Q: What is the target, and where does the binder sit?

A: The target is subunit 1 of the molybdopterin converting factor from Methanosarcina. The binder, a nanobody, covers a largely hydrophobic face of its strands, along with nearby loops and a helix.

Q: These are the starting sequences, each numbered sequentially rather than by an antibody scheme.

Target: MKIHVKFLATIREITGKPEIELEILPGDTVGTALQALQARYGPEFKEATTGTTAGGIPKVRFLVNGRNTDFLDGFETELKAGDVMVFVPPVAGG

Nanobody: QVQLVESGGGLVQAGGSLRLSCAASGIISSINFYGWYRQAPGKERELVAGILTGDSYIYYADSVKGRFTISRDNAKNTVYLQMNSLKPEDTAVYYCAAESFSYYPEEYWGQGTQVTVSS

Folding the sequences together gives this model.
């Protein structure tokens, strides 16, 4: 089954694409999808999507169908067919 | 810290339009996302449209794509939901929400505004 993955800002620059489809299995989560994408895109992507900035803010946040996963189950948020998962790096100002 | 006040709801016939407004006040510089949610009687609240403040990303639920448009007016600190081609299934209480993605993520809610679409 497939989900849609969207990459914003600096993450998009690393992947070279604004979005892709990702094959998932029942029971896959935001965390397992992140690991699969890190394996696909290599060390620059992994560095940009792991850990926190010097200011202590996560280097990336995730939306699933528009919902910030911090208000769901975080990395354990389950994914379903047709879900839209978005990589949101920290951004300055609005 | 953040107050949200919705307006613009009401009764409208199917095929009609309404524009909802969400006026934000307080300490709003930390807000990263504004969303419009709706909740019909007996159903769970669902996100229908959302907009990031620091990026051009906009989310729409499939049920409203092509009919609803979310926008912001930064000078007025107001988020809008333009709802066109309304259907009886769009009948719900509509809530504005604001989210901070800071070190301790926070979520703020308005009181809601009723939208009723008659056939």
């Amino acid at each position: 089954m497939k989900i849609h993955v969207k990459f914003l800002a600096t993450i998009r620059e690393i992947t070279g694409k604004p979005e892709i489809e990702l094959e998932i299995l029942p029971g896959d989560t935001v965390g397992t999808a992140l690991q699969a994408l890190q394996a696909r895109y290599g060390p620059e992507f992994k560095e940009a999507t792991t850990g926190t900035t010097a200011g202590g803010i996560p280097k990336v946040r995730f939306l699933v169908n528009g919902r910030n996963t911090d208000f769901l189950d975080g990395f354990e948020t389950e994914l379903k067919a047709g879900d839209v998962m978005v990589f949101v790096p920290p951004v300055a100002g609005g | 810290q953040v107050q949200l006040v919705e307006s613009g709801g009401g009764l409208v016939q199917a095929g009609g339009s309404l524009r909802l407004s969400c006026a934000a006040s307080g300490i709003i510089s930390s807000i990263n996302f504004y969303g419009w949610y709706r909740q019909a009687p007996g159903k769970e609240r669902e996100l229908v449209a959302g907009i990031l403040t620091g990026d051009s990303y906009i989310y729409y639920a499939d049920s409203v794509k092509g009919r609803f448009t979310i926008s912001r007016d930064n000078a007025k600190n107001t988020v809008y939901l333009q709802m066109n081609s309304l259907k009886p299934e769009d009948t719900a209480v509509y809530y504005c929400a604001a989210e901070s993605f800071s070190y301790y993520p926070e979520e703020y809610w308005g009181q809601g505004t009723q939208v009723t679409v008659s056939s």

How are substitutions judged?

A: Each trial is compared with the template, the best design up to that point. All structures and effects come from computation, not from experiment.

Q: The first trial makes Phe101→Tyr and Pro105→Arg in the binder's CDR3. Phe101 lies against target Arg61 and Asn68, and Pro105 against target Asp70 and Phe71. What happens?

A: Computed binding goes down sharply, and no reliable pose emerges. Arginine may be too long for proline's place, but either substitution could be responsible.

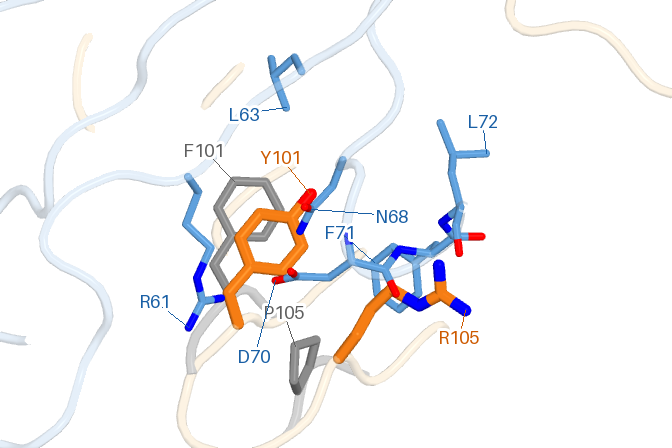
Phe101→Tyr and Pro105→Arg overlaid on the template's pose near target Arg61, Asp70 and Phe71, with old side chains gray, new ones orange and target residues blue. In every panel, a dashed line is a polar contact in that particular model; only those that persist from model to model count as bonds in the text.

Q: What about Phe101→Trp with Glu106→Tyr, also in CDR3? Glu106 only grazes target Phe71.

A: The modelled interaction gets much stronger, and this becomes the template. Trp101 keeps the backbone hydrogen bond to target Arg61 and the earlier packing, and also reaches Leu63 and Val88. Tyr106 stays peripheral. The larger ring covering hydrophobic surface is the likely reason, though the substitutions are not tested separately.

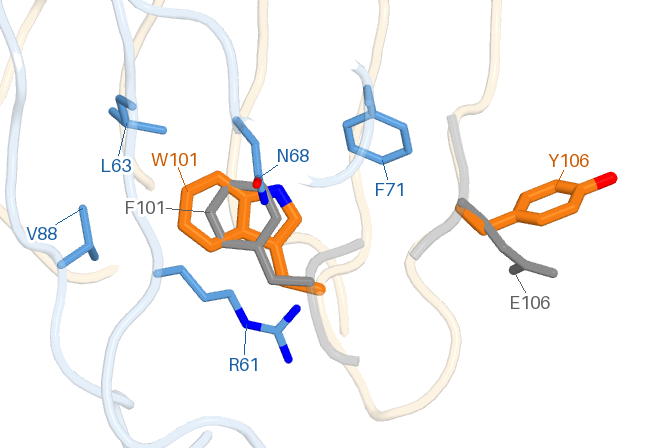
Phe101→Trp and Glu106→Tyr with target Arg61, Leu63, Phe71 and Val88.

Q: Next come Leu52→Ile and Tyr59→Met in CDR2, with Tyr103→Arg in CDR3. Leu52 rests on target Val88, Tyr59 covers Asn65 and Gly66, and Tyr103 brushes Gly56.

A: Computed binding falls steeply. Ile52 and Met59 both reach target Leu63, but Met59 leaves Asn65, and Arg103 makes only glancing contacts. Binder Glu99 gains a salt bridge to target Arg67, while binder Leu47 loses Arg67 and Tyr57 loses Leu63. The rearranged packing may simply fit less well.

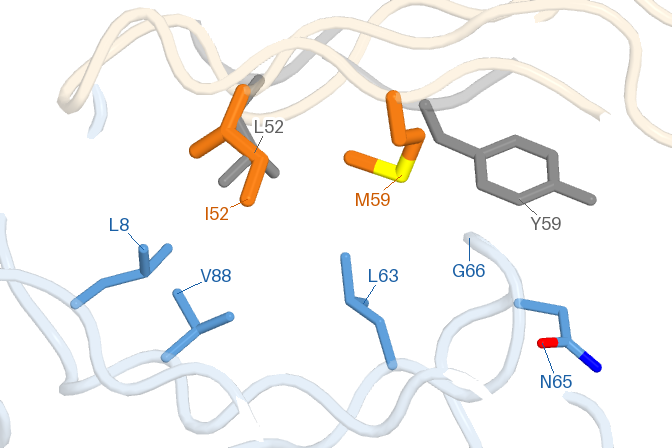
Leu52→Ile and Tyr59→Met with target Leu63, Asn65, Gly66 and Val88.

Q: And Tyr59→Val, Glu99→Tyr and Tyr103→Asn? The new position here, Glu99 in CDR3, leans on target Phe71.

A: Together they are predicted to destabilize the complex greatly, leaving its pose uncertain. Valine may cover the target's Asn65–Gly66 loop poorly, but its effect is not isolated.

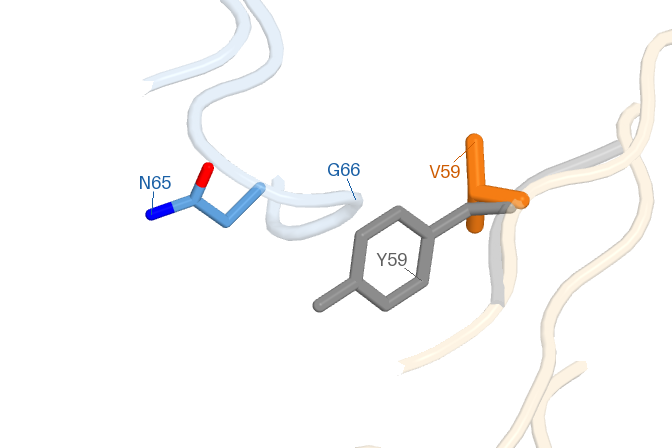
Tyr59→Val overlaid on the template's pose by target Asn65 and Gly66.

Q: What does Tyr57→Lys do alone? This CDR2 ring sits on target Leu8, Leu63 and Val86.

A: The modelled interaction gets far weaker, with no dependable pose. Lysine probably fails because it replaces a broad ring with a flexible, charged chain on a hydrophobic patch.

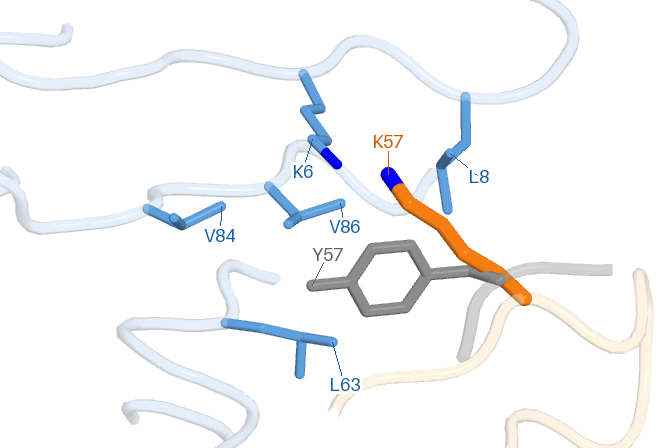
Tyr57→Lys overlaid on the template's pose by target Leu8, Leu63 and Val86.

Q: Now take Leu52→Thr, Gly54→Leu and Pro105→Phe. Leu52 meets target Val88, Gly54 in CDR2 skims Val91, and Pro105 meets Asp70 and Phe71.

A: Computed binding goes down a long way, and the binder cannot be placed with confidence. Lost hydrophobic packing at 52 and crowding at 54 or 105 are all plausible causes.

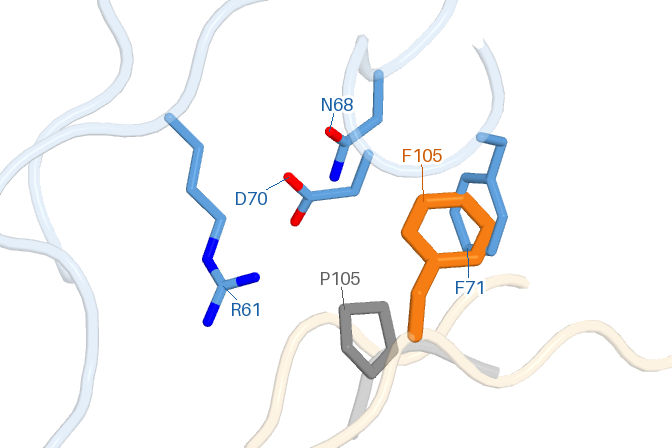
Pro105→Phe overlaid on the template's pose by target Asp70 and Phe71.

Q: What of Pro105→Ser alone, against that same Asp70 and Phe71?

A: It is predicted to stabilize the complex and is carried forward. Ser105 keeps both contacts and hydrogen-bonds to target Arg61 and Asp70. A small hydroxyl side chain seems to suit these charged neighbors.

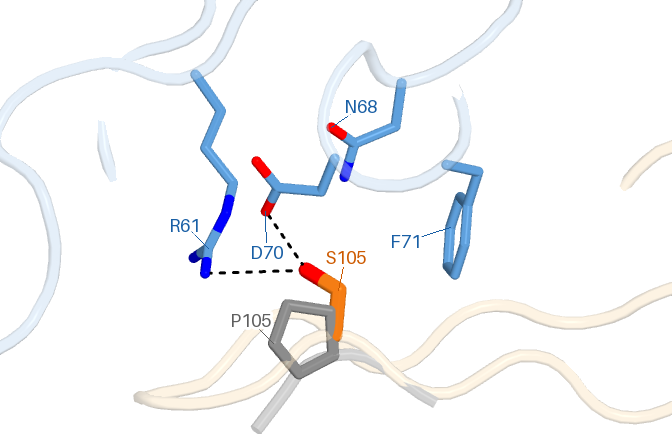
Pro105→Ser with target Arg61, Asp70 and Phe71.

Q: The next trial combines Asp55→Tyr in CDR2 with Ser105→Pro and Glu107→Arg in CDR3. Asp55 touches target Leu8, Ser105 makes those hydrogen bonds, and Glu107 rests on target Phe71.

A: Computed binding goes up, and all three enter the template. Tyr55 spreads over target Leu8, Ala9, Val88, Pro89 and Val91, and hydrogen-bonds to the backbone of Pro89 and Pro90. Pro105 gives up serine's hydrogen bonds, and Arg107 keeps Phe71 but sits near the like charge of target Arg67. Tyr55 plausibly outweighs these apparent costs, though it is not tested alone.

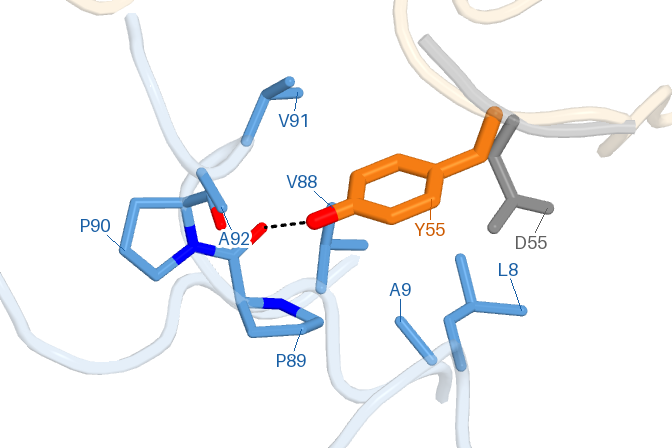
Asp55→Tyr with target Leu8, Ala9, Val88, Pro89, Pro90 and Val91.

Q: What about Ser102→Asp, Pro105→Ala and Arg107→Asp? Ser102 in CDR3 bonds to target Arg61 through its backbone, and the other two lie on Phe71.

A: The modelled interaction is about the same, so the template stays. The backbone bond and packing persist, and framework Tyr37 gains contact with target Arg67. Removing the like charge brings no net gain in this combination, suggesting that it costs little.

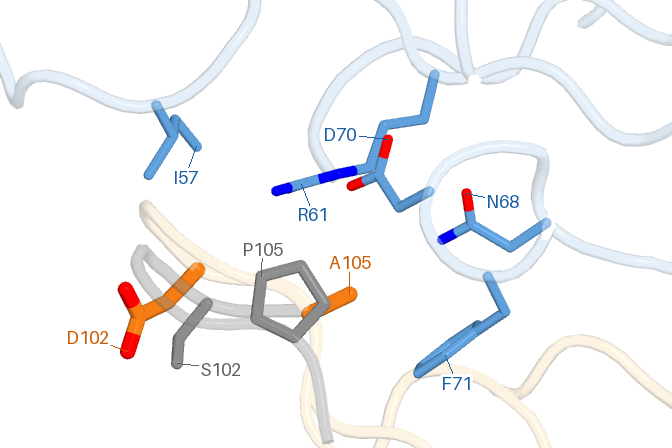
Pro105→Ala and Ser102→Asp with target Arg61, Asp70 and Phe71.

Q: Then Trp101→Tyr, Ser102→Tyr and Tyr103→Gln? Trp101 spans target Arg61, Leu63, Asn68 and Val88, Ser102 bonds to Arg61, and Tyr103 now rests on Gly56.

A: The modelled interaction gets much weaker, and no pose is trustworthy. Losing tryptophan's broad nonpolar face is a likely cause, although its neighbors change too.

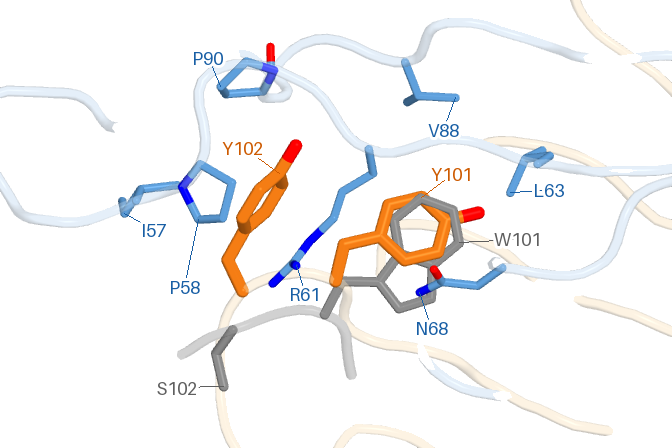
Trp101→Tyr and Ser102→Tyr with target Arg61, Leu63, Asn68 and Val88.

Q: How does Ser102→Met fare by itself, given that backbone bond to target Arg61?

A: Computed binding is essentially unchanged, and the template keeps serine. The bond survives, and binder Tyr103 picks up target Ile57. A contact made through the backbone probably leaves some freedom in the side chain.

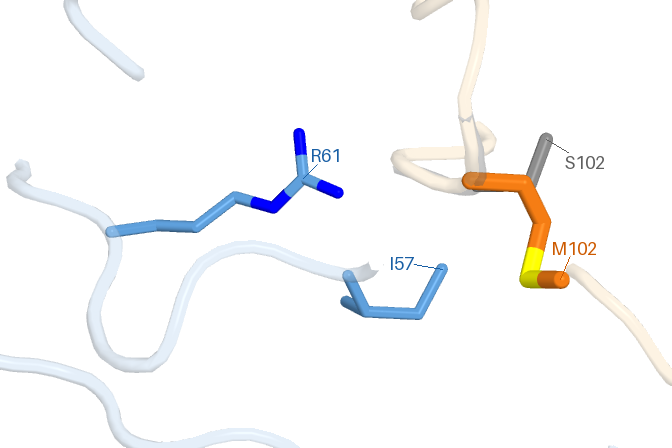
Ser102→Met with target Ile57 and Arg61.

Q: Consider Phe33→Ile in CDR1, Tyr55→Arg and Tyr106→Glu. Phe33 and Tyr106 just brush target Gly66 and Phe71 respectively, while Tyr55 covers the patch around Leu8 and Pro89.

A: These are predicted to destabilize the complex severely, with no credible pose. Arg55 is the natural suspect, since it replaces a well-packed ring with a charge, but the others may contribute.

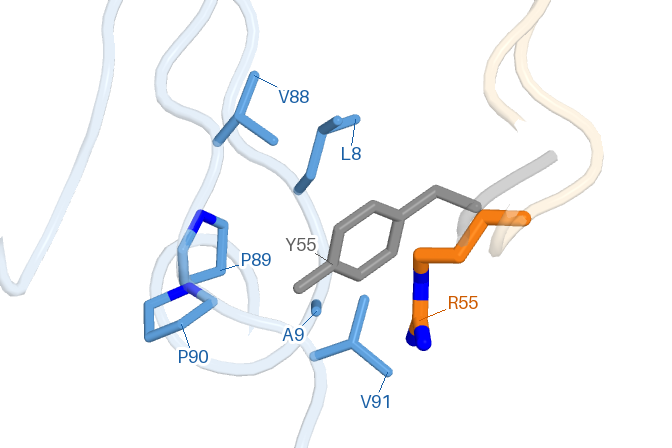
Tyr55→Arg overlaid on the template's pose by target Leu8, Pro89 and Val91.

Q: What happens with just Leu52→Phe, where leucine contacts target Val88?

A: Computed binding drops heavily. Phe52 contacts target Leu63 instead, and binder Trp101 also loses Val88. Binder Tyr59 gains a hydrogen bond to the backbone of target Asn65, which does not compensate. The bulkier ring appears to disrupt the fit around Val88.

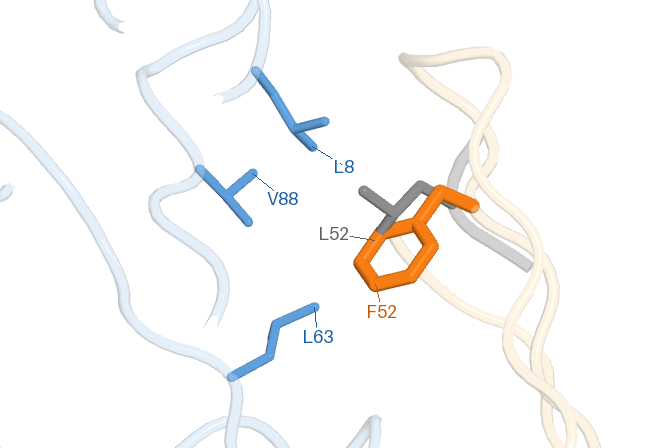
Leu52→Phe with target Leu8, Leu63 and Val88.

Q: And Trp101→Val, Tyr103→Gln and Pro105→Ile? The old residues cover the target's Arg61–Leu63 patch, Gly56, and Asp70 with Phe71, respectively.

A: The modelled interaction weakens greatly, and the pose is unresolved. Valine is unlikely to span what tryptophan does, and isoleucine may crowd the target's helix, but their effects cannot be separated.

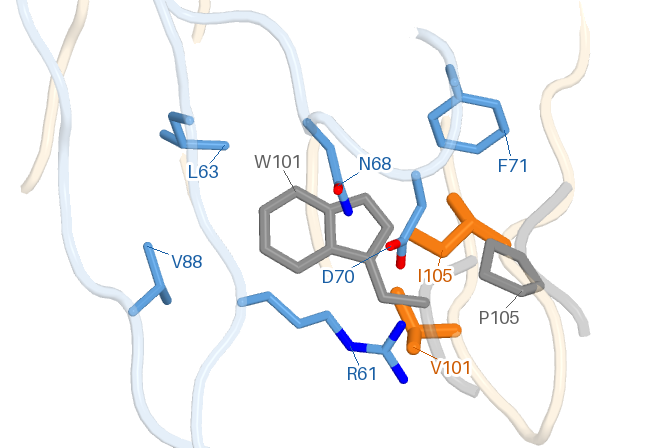
Trp101→Val and Pro105→Ile overlaid on the template's pose by target Arg61, Leu63, Asp70 and Phe71.

Q: What does Pro105→His alone do beside target Asp70 and Phe71?

A: It is predicted to destabilize the complex strongly, and no convincing pose remains. Space seems limited here: proline, serine and alanine are accommodated, whereas every variant with a larger residue fares badly.

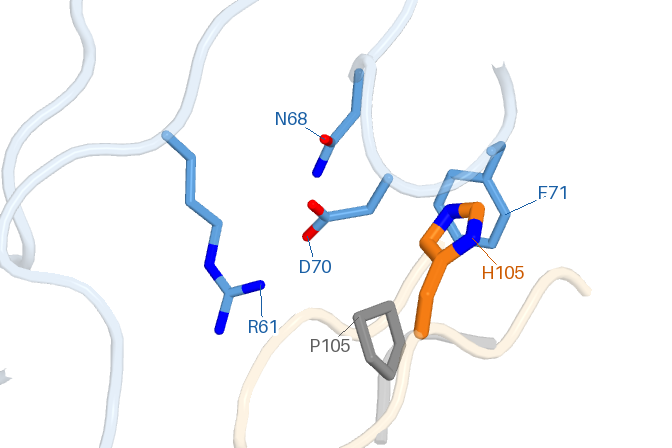
Pro105→His overlaid on the template's pose by target Arg61, Asp70 and Phe71.

Q: What about Phe33→Val, Tyr55→Trp and Tyr103→Phe? Phe33 grazes target Gly66, Tyr55 packs and hydrogen-bonds around Pro89, and Tyr103 lies on Gly56.

A: Computed binding holds about level, so the template is retained. Val33 has no consistent contact, and Phe103 keeps target Gly56. Trp55 covers much the same patch and still bonds to Pro89, but loses Val88 and the bond to Pro90. Binder Arg107 is no longer close to target Arg67. Either large ring seems workable at 55, and the hydroxyl at 103 looks dispensable.

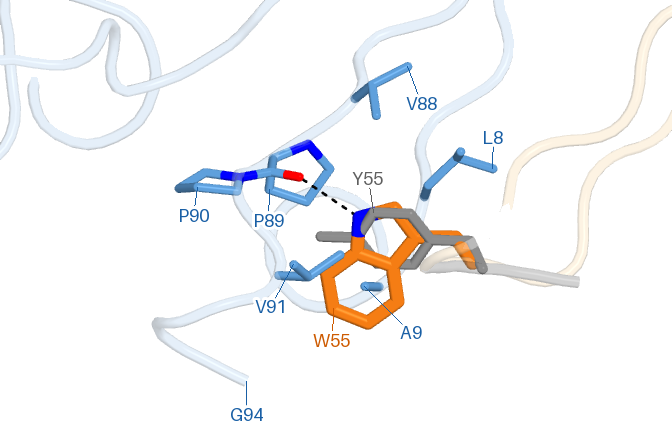
Tyr55→Trp with target Leu8, Ala9, Pro89, Pro90 and Val91.

Q: Take Tyr55→Ser, Tyr59→Gly and Arg107→His. These positions contact the target around Pro89, at Asn65 and Gly66, and at Phe71, respectively.

A: Computed binding goes down markedly, without a reliable pose. Removing both CDR2 rings probably strips away too much packing, though no single substitution can be blamed.

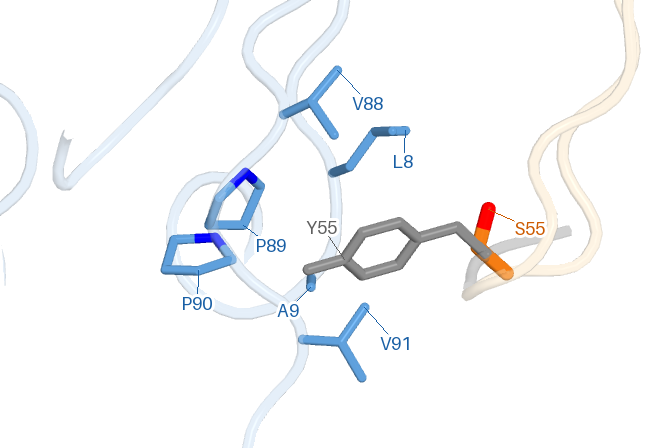
Tyr55→Ser overlaid on the template's pose by target Leu8, Val88 and Pro89.

Q: Which design is best overall?

A: The template from the eighth trial, carrying Asp55→Tyr, Phe101→Trp, Glu106→Tyr and Glu107→Arg. Its modelled interaction is much stronger than the starting design's, and its interface is confidently predicted.

Final sequence: QVQLVESGGGLVQAGGSLRLSCAASGIISSINFYGWYRQAPGKERELVAGILTGYSYIYYADSVKGRFTISRDNAKNTVYLQMNSLKPEDTAVYYCAAESWSYYPYRYWGQGTQVTVSS

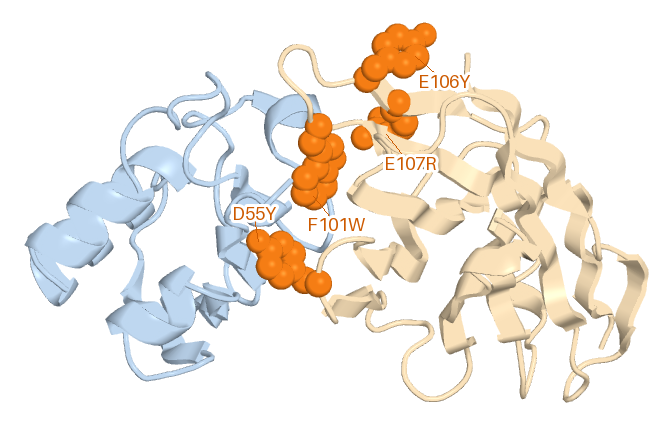
The whole final complex, with the target pale blue, the binder pale orange and side chains that differ from the start as orange spheres.

Q: What does this target want from a binder?

A: The predictions favor aromatic cover over its hydrophobic face: tryptophan at binder position 101 across target Arg61, Leu63 and Val88, tyrosine at 57 on Leu8, Leu63 and Val86, and tyrosine or tryptophan at 55 by Pro89. They favor leucine at 52 against Val88 and a small residue at 105 beside Asp70 and Phe71. Tyrosine at 59 and a ring at 103 look worth keeping, although these change only in combinations.

Positions 102 and 107 appear more permissive, with the backbone bonds from 101 and 102 to target Arg61 retained. The predictions argue against lysine at 57, phenylalanine at 52, bulk at 105 and, less directly, shrinking the rings at 55 and 101.